# Fitting a helical minibinder to a DUF2087 protein

How can a small helical protein cover a surface where nonpolar side chains lie among charges and exposed backbone? Burying the nonpolar groups is favorable, but polar groups that lose their water need new partners. That is the problem posed by this site on the DUF2087 domain-containing protein of Clavibacter nebraskensis.

Target sequence: MEADGTASATDDVFRAILAQQPATPRAQGVERFLRDGRIAQWPAGPADLDALLRHVVTQVLEPDEVLDEKALTERLLRLTDDHALLRRHLVDAGLVLRTRSGSEYARAATEPA

Starting binder, 66 residues: SSQKERELEELIRELRKERDERGRRLFRLARVLADSDVSPERFSKYLRFLERAFEAYKKAREAQQQ

Co-folded model of the target and the binder:
């Protein structure tokens, strides 16, 4: 159930954090931009781009992770050869936070609306 | 904005005391936010998330310590 502080208290905290990450239904069309789990086509419209990026961020970052640029790059390369473009899109969309120096990156977890 | 920045500083100060892995992860997230360049709206939304996560963390940790 919900607000429990039962047996594995530390795991319960992270399970609660992950449960607050909504399993947002992906738009049916996101798959058309992917082939074999990689980005095959970049969306032209902003809504489709946002949907793709929301899918992508869940594939490369857990809600509680902080990565340096090299580690994030390695994960982004699983999805695209143009990791710099993808990283910029994720930051611009507000789905990834980064330090001003670019030393660390985190997933921008948001409250449900 | 300086009120929200002060709230984040307090959160970081409390999180610095935590020694387990979950507390350290929250500490790192809070530090990334503190050194980020995001709009005040995004700053506030993420800060509220971190505050809720920390409250859940403290509640779980207090249950573990009885």
């Amino acid at each position: 159930m919900e607000a429990d502080g039962t047996a594995s208290a530390t795991d319960d905290v992270f399970r609660a954090i992950l449960a607050q990450q909504p399993a947002t239904p992906r738009a049916q069309g996101v798959e058309r931009f992917l082939r074999d789990g990689r980005i095959a086509q970049w969306p032209a419209g902003p809504a489709d781009l946002d949907a793709l990026l929301r899918h992508v961020v869940t594939q490369v970052l857990e809600p509680d992770e902080v990565l340096d640029e090299k580690a994030l790059t390695e994960r982004l390369l699983r999805l695209t050869d143009d990791h710099a473009l993808l990283r910029r899109h994720l930051v611009d969309a507000g789905l990834v936070l980064r330090t001003r120096s670019g030393s660390e990156y985190a997933r921008a977890a948001t409250e449900p609306a | 904005s300086s009120q929200k920045e002060r709230e984040l500083e307090e959160l970081i100060r409390e999180l610095r005391k935590e020694r387990d892995e979950r507390g350290r992860r929250l500490f790192r997230l809070a530090r990334v936010l503190a050194d980020s360049d995001v709009s005040p709206e995004r700053f506030s939304k993420y800060l509220r998330f971190l505050e809720r996560a920390f409250e859940a963390y403290k509640k779980a940790r207090e249950a573990q310590q009885q």

Everything said here about structures and binding comes from computational prediction, not measurement. Substitutions are always in the binder, and each design is compared with its parent, the best design so far.

## Helix 2 and its surroundings

What happens with E14R and R22Q? Binder E14, in helix 1, has no steady target contact. R22, in helix 2, rests against target T10 and F14, hydrogen-bonds to the T10 backbone and forms a salt bridge with D11.

The pair is predicted to boost binding, and this design becomes the parent. R14 also makes no steady contact, while Q22 keeps the T10 and F14 interactions and lies against D11 without the salt bridge. A neutral polar group apparently suffices here, though neither substitution can be credited alone.

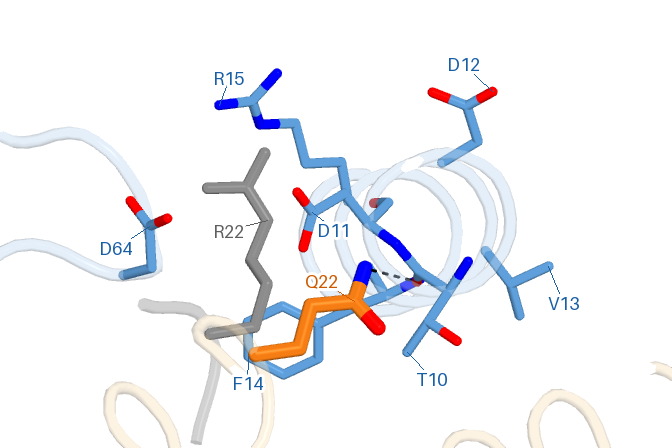
R22Q near target T10, D11 and F14, with the old side chain gray, the new one orange and target residues blue. These views use one predicted model apiece and draw its polar contacts as dashes; only those that persist from model to model count as bonds in the text.

What does L33A do to the helix 2 leucine that leans on target L97?

It is predicted to diminish binding. A33 hardly reaches L97, and although binder V32 gains target A106, binder Y46 loses its contacts with G94 and T110. Alanine is probably too short to cover this nonpolar spot.

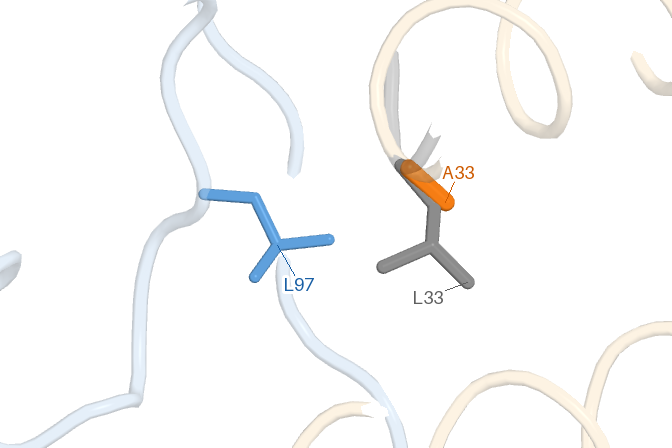
L33A beside target L97.

How do L26Y and A53V fare together? Binder L26 sits against target F14, and A53, in helix 3, grazes target I17.

Binding is predicted to diminish sharply, and no reliable complex emerges. Both replacements are larger, so crowding against the target's helix is plausible, but either could be responsible.

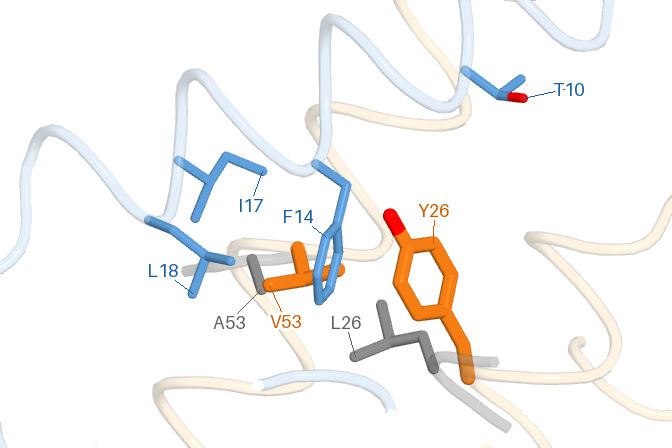
L26Y and A53V near target F14, I17 and L18.

What follows from D35Q? At the end of helix 2, D35 touches target T99 and holds R100 through a backbone-to-backbone hydrogen bond and a salt bridge.

The substitution is predicted to diminish binding greatly. Q35 retains the T99 contact and the backbone bond but cannot form the salt bridge, and binder Q22 and R52 lose contacts with target D11 and E111. The missing negative charge is a likely contributor.

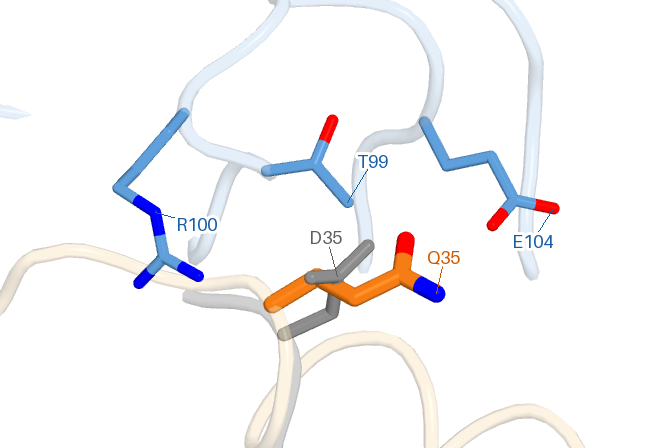
D35Q with target T99, R100 and E104.

What about E21Y with Q22M? Binder E21 has no steady partner, whereas Q22 touches target T10, D11 and F14 and hydrogen-bonds to the T10 backbone.

A large drop in binding is predicted, with no dependable placement of the binder. Methionine lacks the hydrogen-bond donors of arginine and glutamine, which may matter, although the tyrosine could also be at fault.

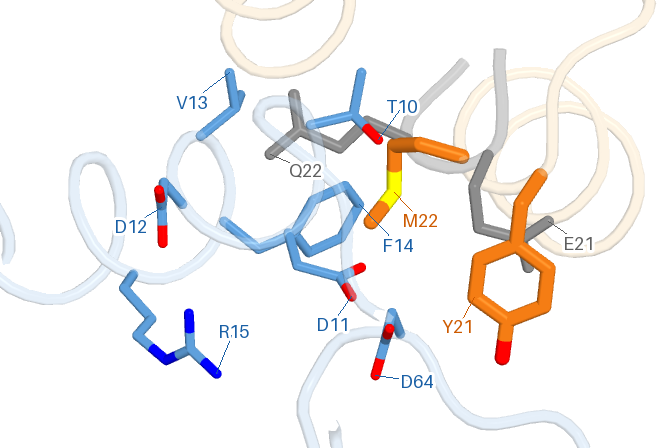
Q22M and E21Y near target T10, D11 and F14.

## Helix 3 and the loop leading into it

How does Y46N turn out? In helix 3, Y46 lies against target L97, A108 and T110 and hydrogen-bonds to the G94 backbone.

Asparagine is predicted to boost binding, making this design the parent. N46 keeps the L97 contact and hydrogen-bonds to the backbone of target A109. Binder V32 gains A106, and K45 picks up target E111 as R52 lets go of it. A compact amide seems well matched to the exposed backbone here.

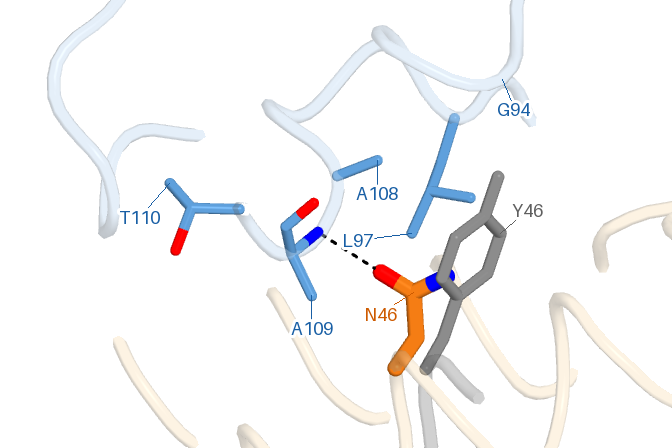
Y46N among target G94, L97, A108, A109 and T110.

What comes of combining S36E, D37N and R42D? The binder's loop residues S36 and D37 skim target R98 and R100. R42 touches target G94 and hydrogen-bonds to the backbones of D92 and A93.

Together they are predicted to diminish binding severely, leaving the binder's position uncertain. The cause cannot be assigned to any single substitution.

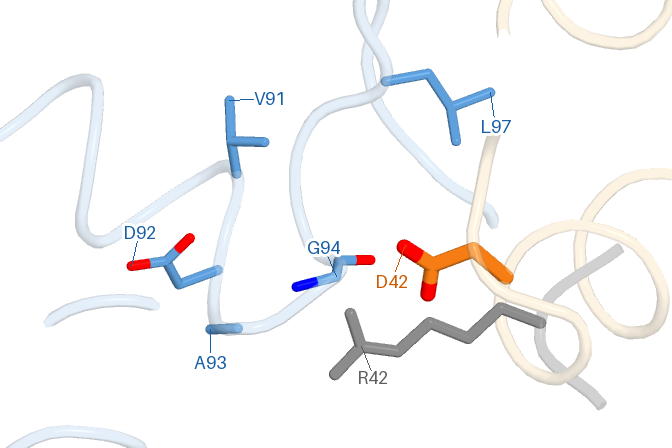
R42D near target D92, A93 and G94, with the variant laid onto the earlier design's pose.

What if R42, with those same contacts, is the only residue changed, as R42H?

Here too, predicted binding diminishes greatly. H42 only brushes G94 and makes neither backbone bond. Binder V32 loses target L97 and A106, while helix 3 gains contacts with target V13 and I17. This suggests a shifted binder, so the cost may extend beyond the local bonds.

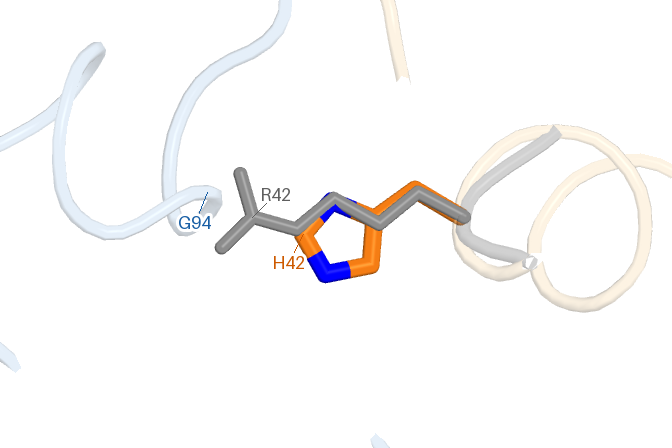
R42H beside target G94, with the old binder laid onto the new pose.

Where do R28Q, D35N and D37P lead? In this parent, R28 rests on target V66, D35 touches T99 and bonds to the R100 backbone, and D37 lies just within reach of R98 and R100.

They are predicted to diminish binding steeply, and no trustworthy arrangement is found. Position 35 again loses its charge, and proline may distort the loop, but these effects cannot be separated from that of R28Q.

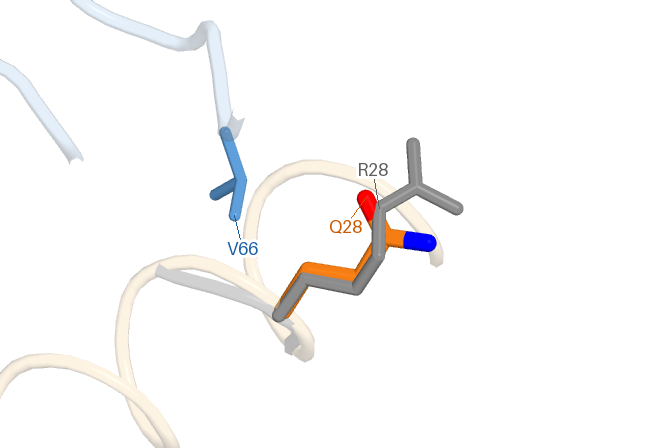
R28Q beside target V66, with the variant laid onto the earlier design's pose.

How does the binder respond to D37N and N46S? D37 grazes target R98 and R100, while N46 contacts L97 and bonds to the A109 backbone.

The prediction is greatly diminished binding. N37 only skims R98, S46 scarcely meets A109, and binder R42 loses its bond to target D92. Serine may be too short to stand in for asparagine, though D37N could contribute.

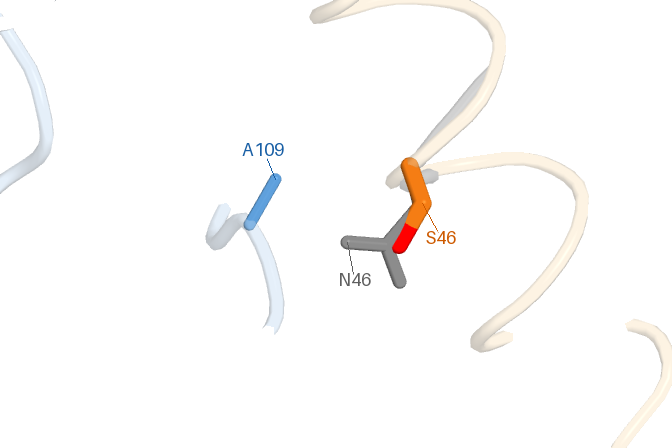
N46S beside target A109, with the old binder laid onto the new pose.

What is the effect of N46W with R52W? N46 engages target L97 and A109, and R52 has no steady contact in this parent.

Predicted binding falls a long way, with no credible complex. Tryptophan may fit poorly where asparagine meets the backbone, but tyrosine was accommodated there, and R52W is not tested alone.

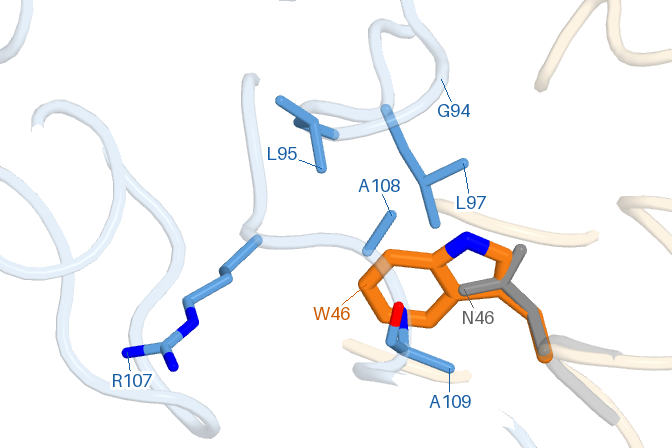
N46W near target L97, A108 and A109, with the variant laid onto the earlier design's pose.

## Across both helices and their connecting loop

What do R25K, K45R and F49A do together? Binder R25 forms a salt bridge with target D64, K45 lies along A109 and E111, and F49 rests on A109.

This combination is predicted to boost binding and is carried forward as the parent. K25 keeps the D64 bridge, despite sitting near the like charge of target R15. R45 adds a T110 contact and a salt bridge with E111. A49 makes only glancing contacts, but binder A53 now meets target F14 and L18. Removing the ring may let helix 3 settle closer, although no substitution is isolated.

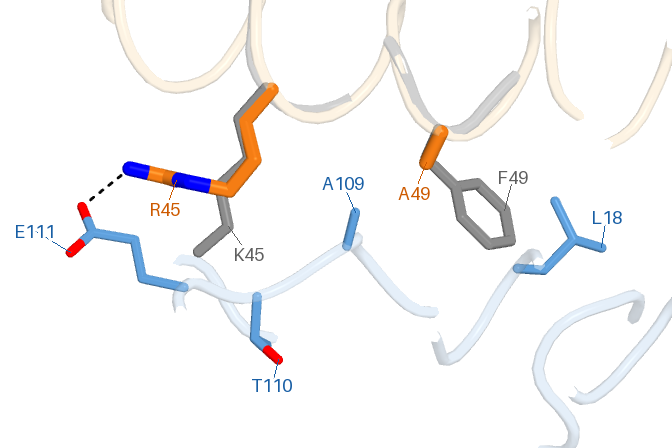
K45R and F49A near target L18, A109, T110 and E111, with the old binder laid onto the new pose.

What does S36Q mean for the loop, where S36 makes a backbone hydrogen bond with target R100?

On its own, it is predicted to diminish binding drastically, and the binder finds no clear position. Glutamine has the same backbone groups, so the side chain probably affects the loop's fit or shape.

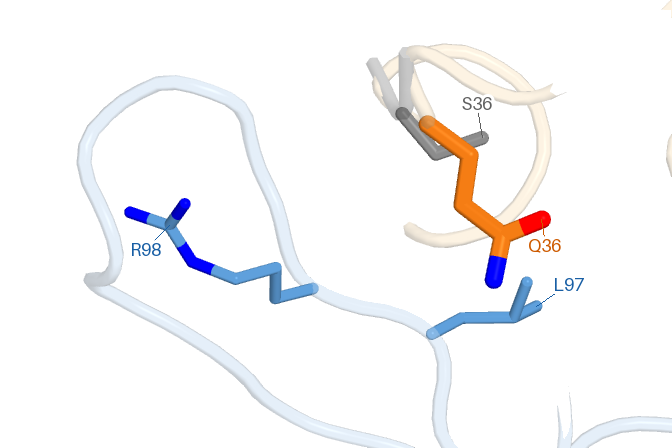
S36Q near target L97 and R98, with the variant laid onto the earlier design's pose.

How does V32T work out alongside N46K? V32 nestles among target V66, L97, T99 and E104. N46 touches L97 and A108 and bonds to the A109 backbone.

Much diminished binding is predicted, without a reliable structure for the pair. Threonine brings a hydroxyl and lysine a charge toward nonpolar L97, and either could be costly to bury.

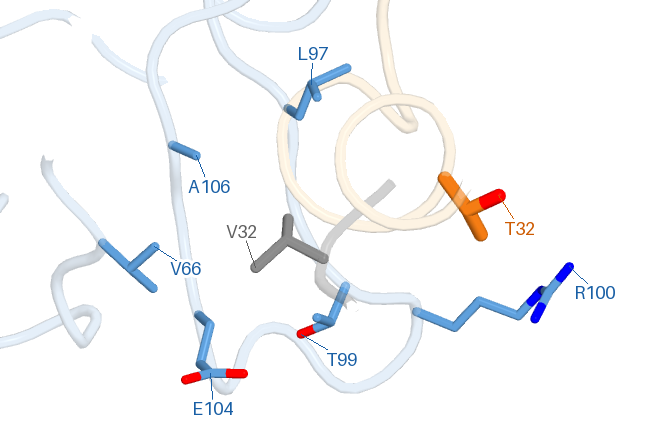
V32T among target V66, L97, T99 and E104, with the variant laid onto the earlier design's pose.

What results from S36G, D37V and A49F? S36 has its backbone bond to target R100, D37 brushes R98 and R100, and A49 lightly meets I17, L18 and A109.

The set is predicted to diminish binding heavily, and the complex is left unresolved. Earlier parents tolerated F49, which casts suspicion on the loop, though the ring may no longer fit this parent.

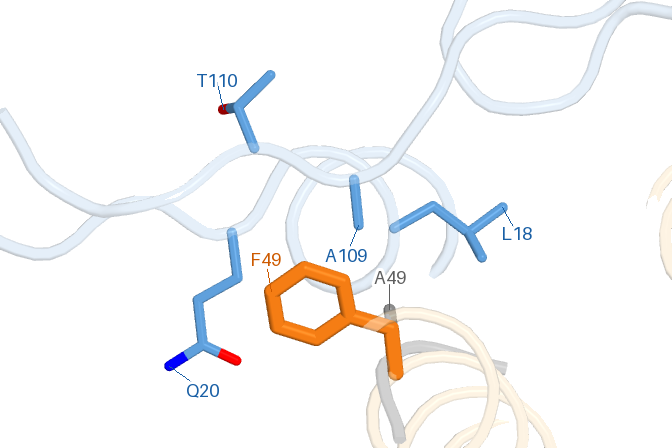
A49F near target L18, Q20 and A109, with the variant laid onto the earlier design's pose.

What about R42E, which reverses the charge of the residue touching target G94 and bonding to the D92 and A93 backbones?

Predicted binding is essentially unchanged, and the parent stays. E42 loses both bonds and only grazes G94, while binder R45 trades its E111 salt bridge for a bond to the A109 backbone. The R42 bonds thus appear dispensable in this parent, and the contacts do not fully explain why histidine fared so differently in an earlier one.

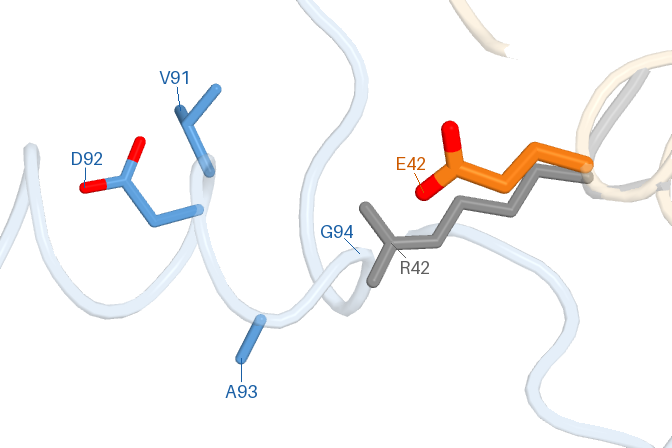
R42E near target V91, D92, A93 and G94.

## The whole interface

The best design carries E14R, R22Q, R25K, K45R, Y46N and F49A. It has a confidently modelled interface and is predicted to bind far better than the starting binder.

Its sequence: SSQKERELEELIRRLRKERDEQGRKLFRLARVLADSDVSPERFSRNLRALERAFEAYKKAREAQQQ

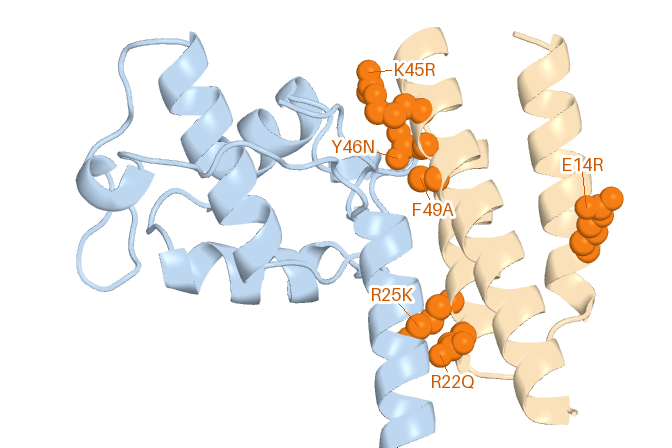
The final complex, with the target pale blue, the binder pale orange and side chains that differ from the start as orange spheres.

The predictions favor a nonpolar center, with binder L26, L29, V32, L33 and A53 covering target F14, L18, V66 and L97. Among single substitutions, they favor leucine at 33, aspartate at 35 and serine at 36 near target R100, and asparagine at 46 against the A109 backbone. Less certainly, they support glutamine at 22, a small residue at 49, and positive charges at 25 and 45 facing target D64 and E111. Position 42 accepts arginine or glutamate. The predictions argue against histidine there, against shortening L33, and against glutamine at 35 or 36. Added bulk at 26, 46 or 53 and added polarity at 32 also look risky, though these appear only in combinations.